The target is a DUF2384 domain-containing protein from an Acidimicrobiia bacterium.

Target sequence: MDGLTFLGPFLTRAEFSRLTGMSGRQVALRPDLLRIHGPLGEAYFAFQLDGCAIHPALGSVVHSLKDDYDDLAIADWLIHPHERLGRITPLRALRSRWSAEDVLLAAKEAGPRTE

Starting binder sequence: MVREFLEKVKRMAKESGSSMLSIFVPIVEFYIELFEELGGEDDPEPEKELMRWFMKMLEKILRRL

Predicted complex (target, then binder):
Amino acid sequence: MDGLTFLGPFLTRAEFSRLTGMSGRQVALRPDLLRIHGPLGEAYFAFQLDGCAIHPALGSVVHSLKDDYDDLAIADWLIHPHERLGRITPLRALRSRWSAEDVLLAAKEAGPRTE
Amino acid sequence: MVREFLEKVKRMAKESGSSMLSIFVPIVEFYIELFEELGGEDDPEPEKELMRWFMKMLEKILRRL
Repeated sequence: MDGLTFLGPFLTRAEFSRLTGMSGRQVALRPDLLRIHGPLGEAYFAFQLDGCAIHPALGSVVHSLKDDYDDLAIADWLIHPHERLGRITPLRALRSRWSAEDVLLAAKEAGPRTE
Repeated sequence: MVREFLEKVKRMAKESGSSMLSIFVPIVEFYIELFEELGGEDDPEPEKELMRWFMKMLEKILRRL
């Protein structure tokens, strides 16, 4: 089942709120979500959902990386294959059996771009 | 103006092979769709504001390539 295709690659705050059952304020205040702040409101990356919930391991990685990187850089990193992960993307690794800690160790070697 | 920008970014993403530009394409599409839902017929300022934001985002992305 490809729920992300049904909902598109991005969700408004209202759509994210509806799918998760969180209030709009709760969504806006979550420290473990990737989002884009545009002039017409926020856009949330749909790949962060596992069914109707924020993916726990992905949320942990995002929360840790947001101290040093902006959201677009983190999203870009999540979709690039990495040698330390067996040539799979961090996003795929987190949705399989890799722990957030092991993925964060890979980020220290070849993490998101800074600038 | 915004739809022309989208086509330019699509071309840039294809030519460069950049994943970051490839991610930017659907972001631009998302905000254009939101803008079009507003139907700002009598005020060009919302489209100009969106274009300014798109250009700032693009500049930021290109510096990382």

All structures and outcomes here are model-based predictions, and none has been checked by experiment.

## Trial 1: S19I and R63H

Predicted consequence of S19I with R63H: weakened binding relative to the starting design. S19, in the binder's second helix, hydrogen-bonds to target D76 and H80. Isoleucine has no hydroxyl, and instead rests against target I79 and H80. Position 63, in the third helix, makes no lasting contact with either side chain. The lost hydrogen bonds are the likelier cause, though the mutations are not tested separately. Both are dropped.

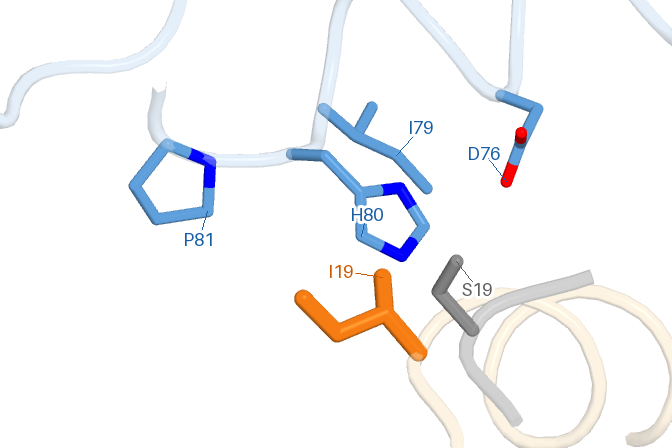
S19I beside target D76, I79, H80 and P81, with the old side chain in gray, the new one in orange and target residues in blue. In every panel, a dashed line is a polar contact in that particular model; only those that persist from model to model count as bonds in the text.

## Trial 2: P26K

Here's my read on P26K: probably a gain in predicted affinity. P26 sits within the second helix and touches target F10. Lysine reaches both P9 and F10, and binder M57 now meets target I36. Proline lacks the backbone NH that a helix uses for hydrogen bonding, so removing it may matter as much as the longer reach. This becomes the best design so far.

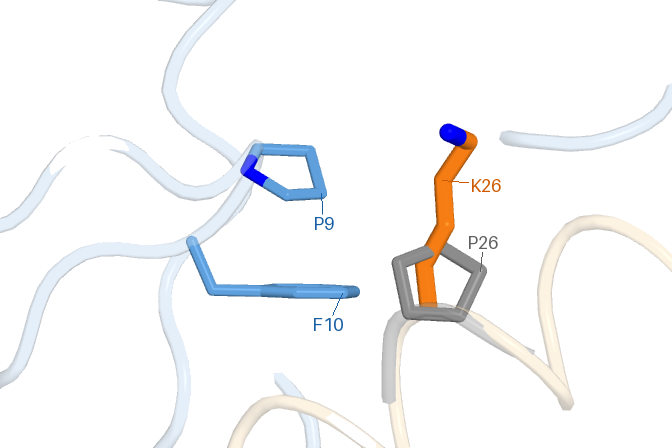
P26K with target P9 and F10.

## Trial 3: F30Y and M57F

According to the prediction, the F30Y and M57F variant binds about as well as the best design so far. Binder F30 lies against target F10, L11, T12 and A43. Tyrosine keeps these contacts and adds a hydrogen bond to the backbone of target E42. In the third helix, F57 extends methionine's contact with target I36 to L72.

However, binder Y31 loses its hydrogen bond to target A43, and binder R64 leaves target E115. Gains and losses may cancel, and neither mutation is kept.

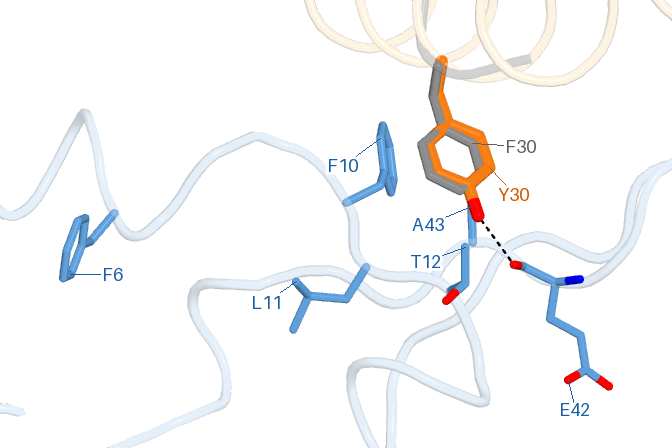
F30Y among target F10, L11, T12, E42 and A43.

## Trial 4: F30Y

Evaluated F30Y alone. This binder is expected to bind about as strongly as the best design so far. The ring stays on target F10 and A43 but leaves L11 and T12. Again the bond to the target E42 backbone appears while binder Y31's bond to A43 disappears, suggesting that the hydroxyl only trades one interaction for another. F30 stays.

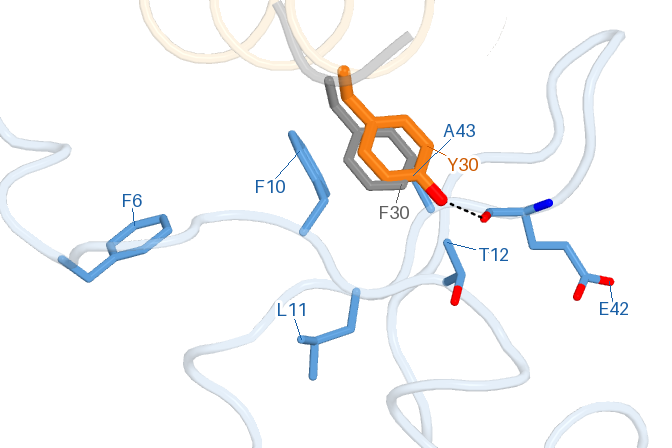
F30Y as a single mutation, near target F10, L11, T12, E42 and A43.

## Trial 5: W53T

Predicted consequence of W53T: weakened binding. From the third helix, W53 covers target I36, G38 and P39, where a strand runs into a loop. Threonine reaches only P39. Binder M57 also loses target I36, and although binder Y31 and F54 pick up P39, that does not appear to compensate. A short side chain probably leaves too much of this surface uncovered, so the mutation is dropped.

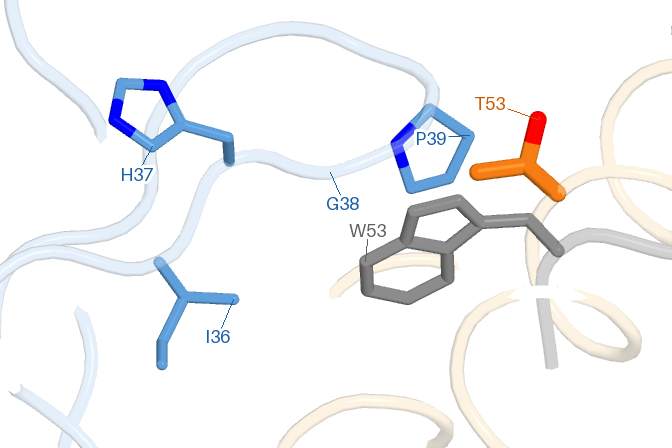
W53T next to target I36, H37, G38 and P39.

## Trial 6: M55E

Here's my read on M55E: probably no real difference in predicted affinity. Neither residue at this third-helix position holds a contact with the target, which would explain why a new charge is tolerated. M55 remains.

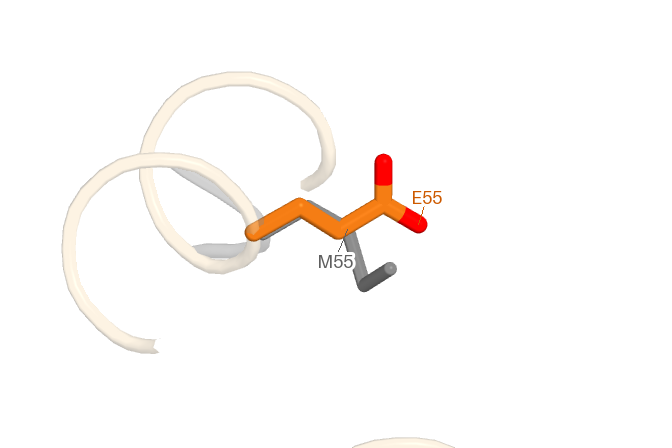
M55E, with no target residue near enough to draw.

## Trial 7: M20L and K26N

According to the prediction, the M20L and K26N variant binds much like the best design so far. In the second helix, leucine sits against target L72 and D76 just as methionine does, and asparagine keeps lysine's contacts with target P9 and F10. This suggests that position 26 needs no positive charge, and fits the idea that trial 2 benefits from removing proline. Neither mutation is carried forward.

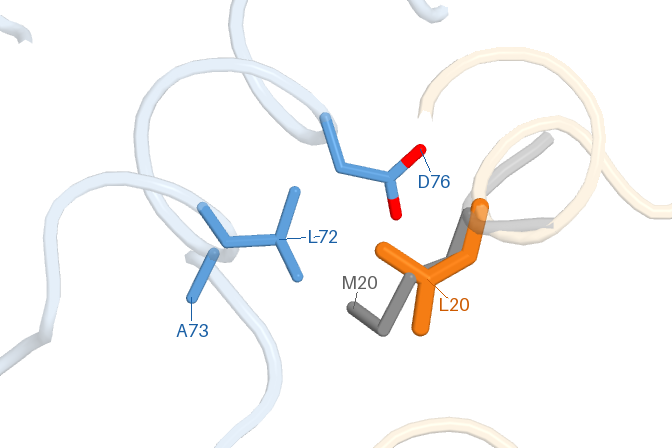
M20L beside target L72, A73 and D76.

## Trial 8: M20H

Evaluated M20H. This binder is predicted to bind more weakly than the best design so far. Histidine keeps the contacts with target L72 and D76 and even adds a hydrogen bond to D76, so the contacts do not explain the loss. Its rigid ring may fit this target helix less comfortably than a flexible side chain does. It is dropped.

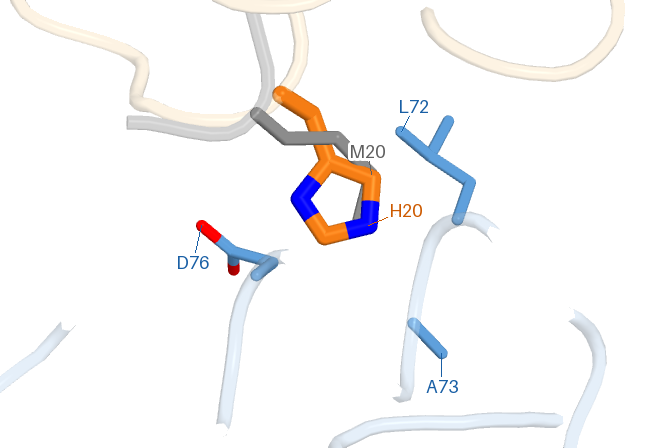
M20H beside target L72, A73 and D76.

## Trial 9: Y31R

Predicted consequence of Y31R: greatly weakened binding. Y31, in the second helix, hydrogen-bonds to the target backbone at I36, G38, G41 and A43, and nestles against G38, L40, G41 and A43. With arginine, the binder cannot be placed on the target with confidence, so there are no reliable new contacts to compare. Arginine can donate hydrogen bonds, but presumably cannot reproduce the fit of a flat ring tipped with a hydroxyl. Y31 stays.

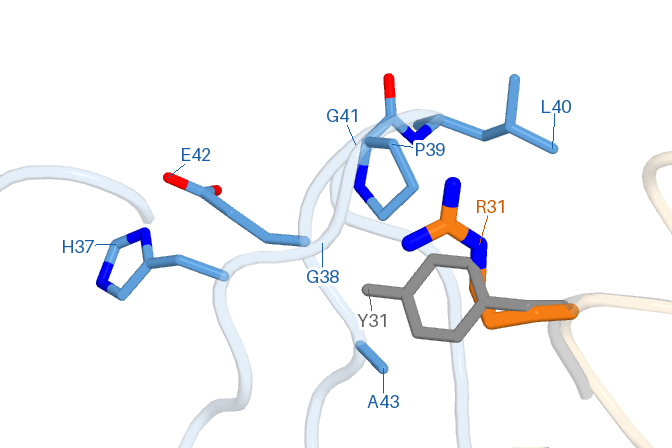
Y31R laid onto the earlier design's pose, with target residues H37 through A43.

## Trial 10: E33K

Here's my read on E33K: probably little change in predicted affinity. Although it shares a helix with F30 and Y31, this binder position does not consistently touch the target as either glutamate or lysine. The charge reversal seems to have nothing to act on, and it is not adopted.

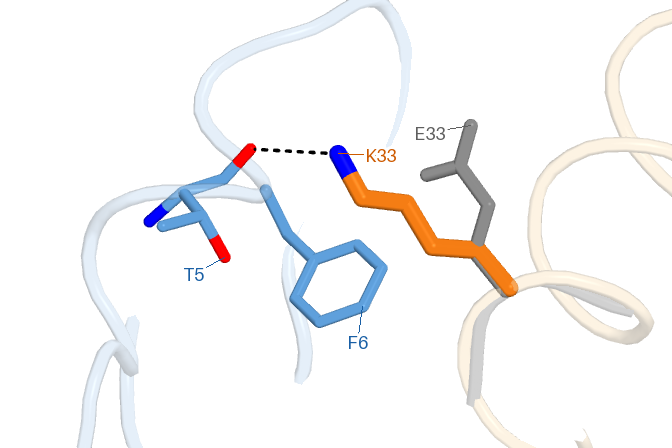
E33K near target T5 and F6.

## Trial 11: F30M

According to the prediction, the F30M variant binds far worse than the best design so far. Methionine still touches target F10, T12 and A43 but loses L11, and binder Y31 loses its bond to target A43. Those same contacts vanish in trial 4 without a penalty, so they cannot by themselves explain the drop. The likelier reason is the missing aromatic ring, a broad, rigid face that phenylalanine and tyrosine both present to target F10. F30 is retained.

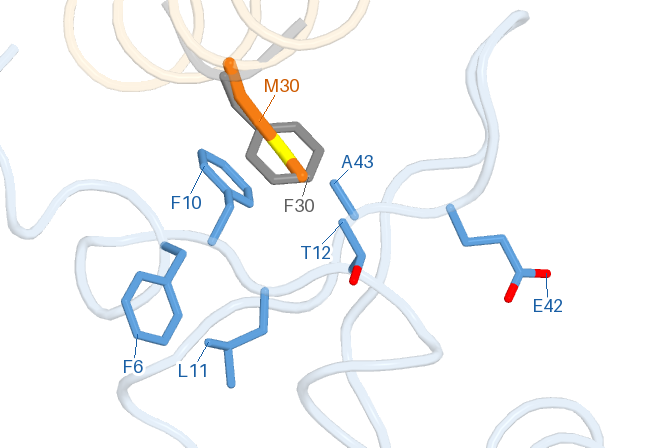
F30M among target F10, L11, T12, E42 and A43.

## Trial 12: M20E and W53F

Evaluated M20E with W53F. This binder is predicted to bind more strongly than the best design so far. F53 keeps tryptophan's contacts with target I36, G38 and P39 and also lies against H37. E20 still touches target L72, but brings a negative charge close to target D70 and D76, which would normally be unfavorable. Elsewhere, binder E49 gains target P39, and binder R64 gains target R113 and T114.

A better-seated ring at 53 is a plausible explanation, but neither mutation is tested alone. Both go into the new best design so far.

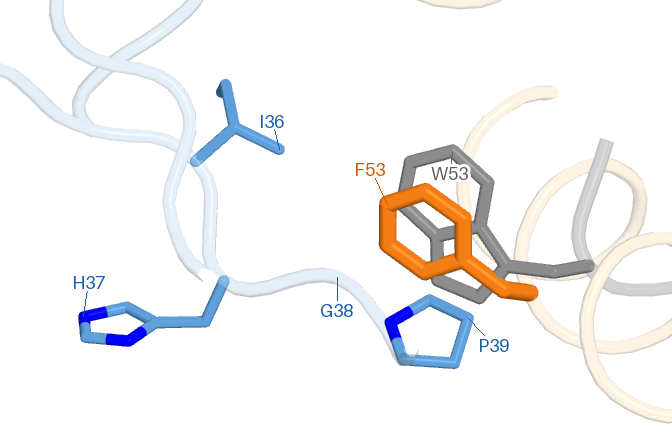
W53F next to target I36, H37, G38 and P39.

## Trial 13: F30L and L34Y

Predicted consequence of F30L with L34Y: weakened binding. Of phenylalanine's target partners, L30 keeps only F10, giving up L11, T12 and A43. One helical turn along, Y34 keeps leucine's contact with target L40 and adds T12. Binder Y31 again loses its bond to target A43, though a few contacts form elsewhere. The result fits a preference for a ring at 30, but L34Y's share is unknown. Both are dropped.

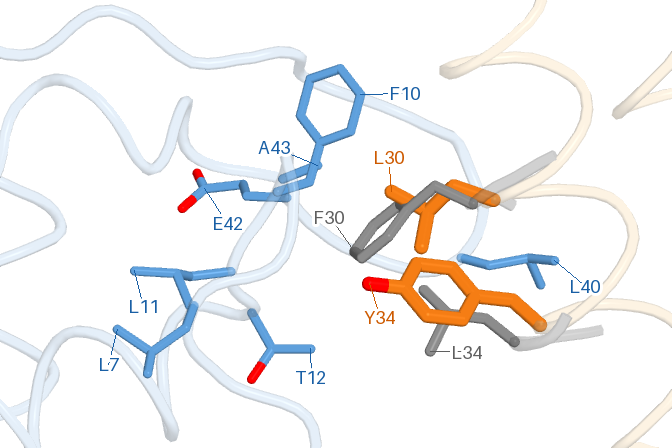
F30L and L34Y with target residues including F10, L11, T12, L40 and A43.

## Trial 14: K8M and L65M

Here's my read on K8M with L65M: probably a gain in predicted affinity. Position 8, in the first helix, is out of contact with the target before and after. At the binder's C-terminus, L65 only grazes target R113, and methionine makes no lasting contact. The contacts do not account for the gain, which might come from within the binder's own fold. Both mutations join the best design so far.

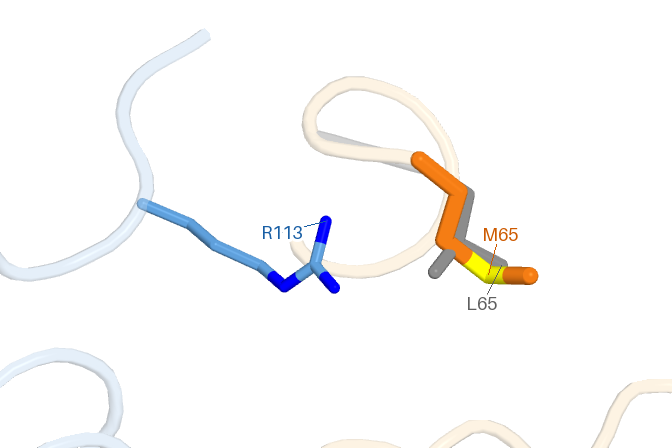
L65M near target R113.

## Trial 15: V28I and K48R

According to the prediction, the V28I and K48R variant binds about the same as the best design so far. These are conservative mutations in the second and third helices, and neither position engages the target before or after. They are not kept.

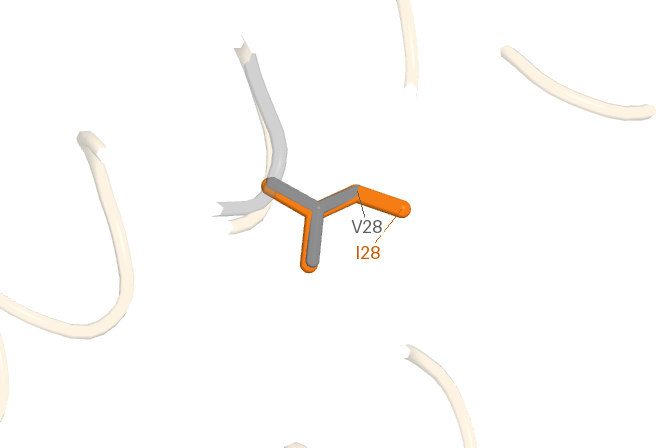
V28I, with no target residue close enough to appear.

## Trial 16: L50E

Evaluated L50E. This binder is expected to bind more weakly than the best design so far. Both side chains at this third-helix position touch target P39. The neighboring binder E49 loses P39, while binder Y31 gains it and binder F35 gains target L40. A carboxylate is probably a poorer partner than leucine for proline's nonpolar ring, so L50 stays.

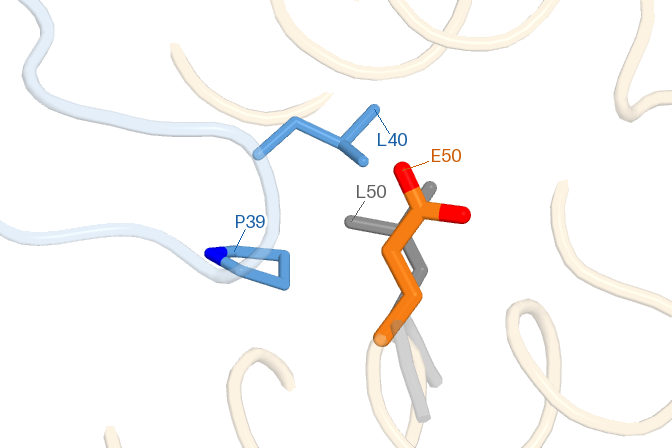
L50E beside target P39 and L40.

## The overall best design

The best design comes from trial 14 and carries K8M, M20E, P26K, W53F and L65M. It is predicted to bind far better than the starting design, with a confidently modelled interface.

Final binder sequence: MVREFLEMVKRMAKESGSSELSIFVKIVEFYIELFEELGGEDDPEPEKELMRFFMKMLEKILRRM

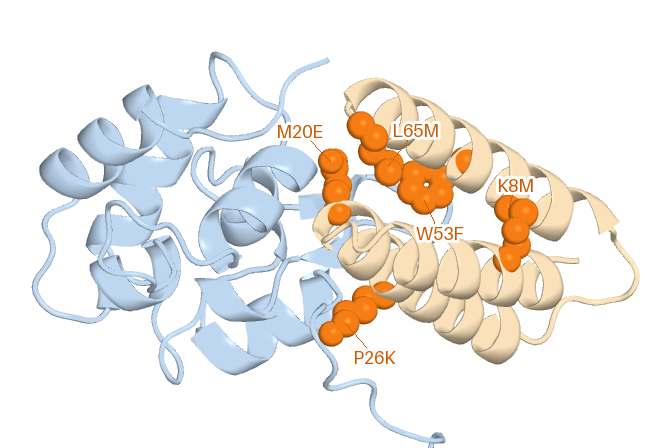
The final complex, with the target in pale blue, the binder in pale orange and side chains that differ from the start as orange spheres.

## What the target wants

The predictions favor an aromatic core on the binder: tyrosine at 31 to hydrogen-bond with the backbone of the target's I36–A43 turn, phenylalanine or tyrosine at 30 against target F10 and A43, and a ring at 53 across target I36–P39. Around it, they favor leucine at 50 on target P39, a residue other than proline at 26, and probably a small hydrogen-bonding residue at 19 facing target D76. Position 20 accepts methionine and, in paired mutations, leucine or glutamate.

In the final model, binder I23, I27, L34, M57 and I61 add nonpolar contacts, while binder K60 and R64 form salt bridges with target D70, and binder R63 with target E115. None of these is tested on its own.

The predictions disfavor arginine at 31 and methionine at 30 most strongly, followed by threonine at 53, glutamate at 50 and histidine at 20. An added hydrogen bond does not by itself improve predicted binding in these trials, and keeping the aromatic fit appears to matter more.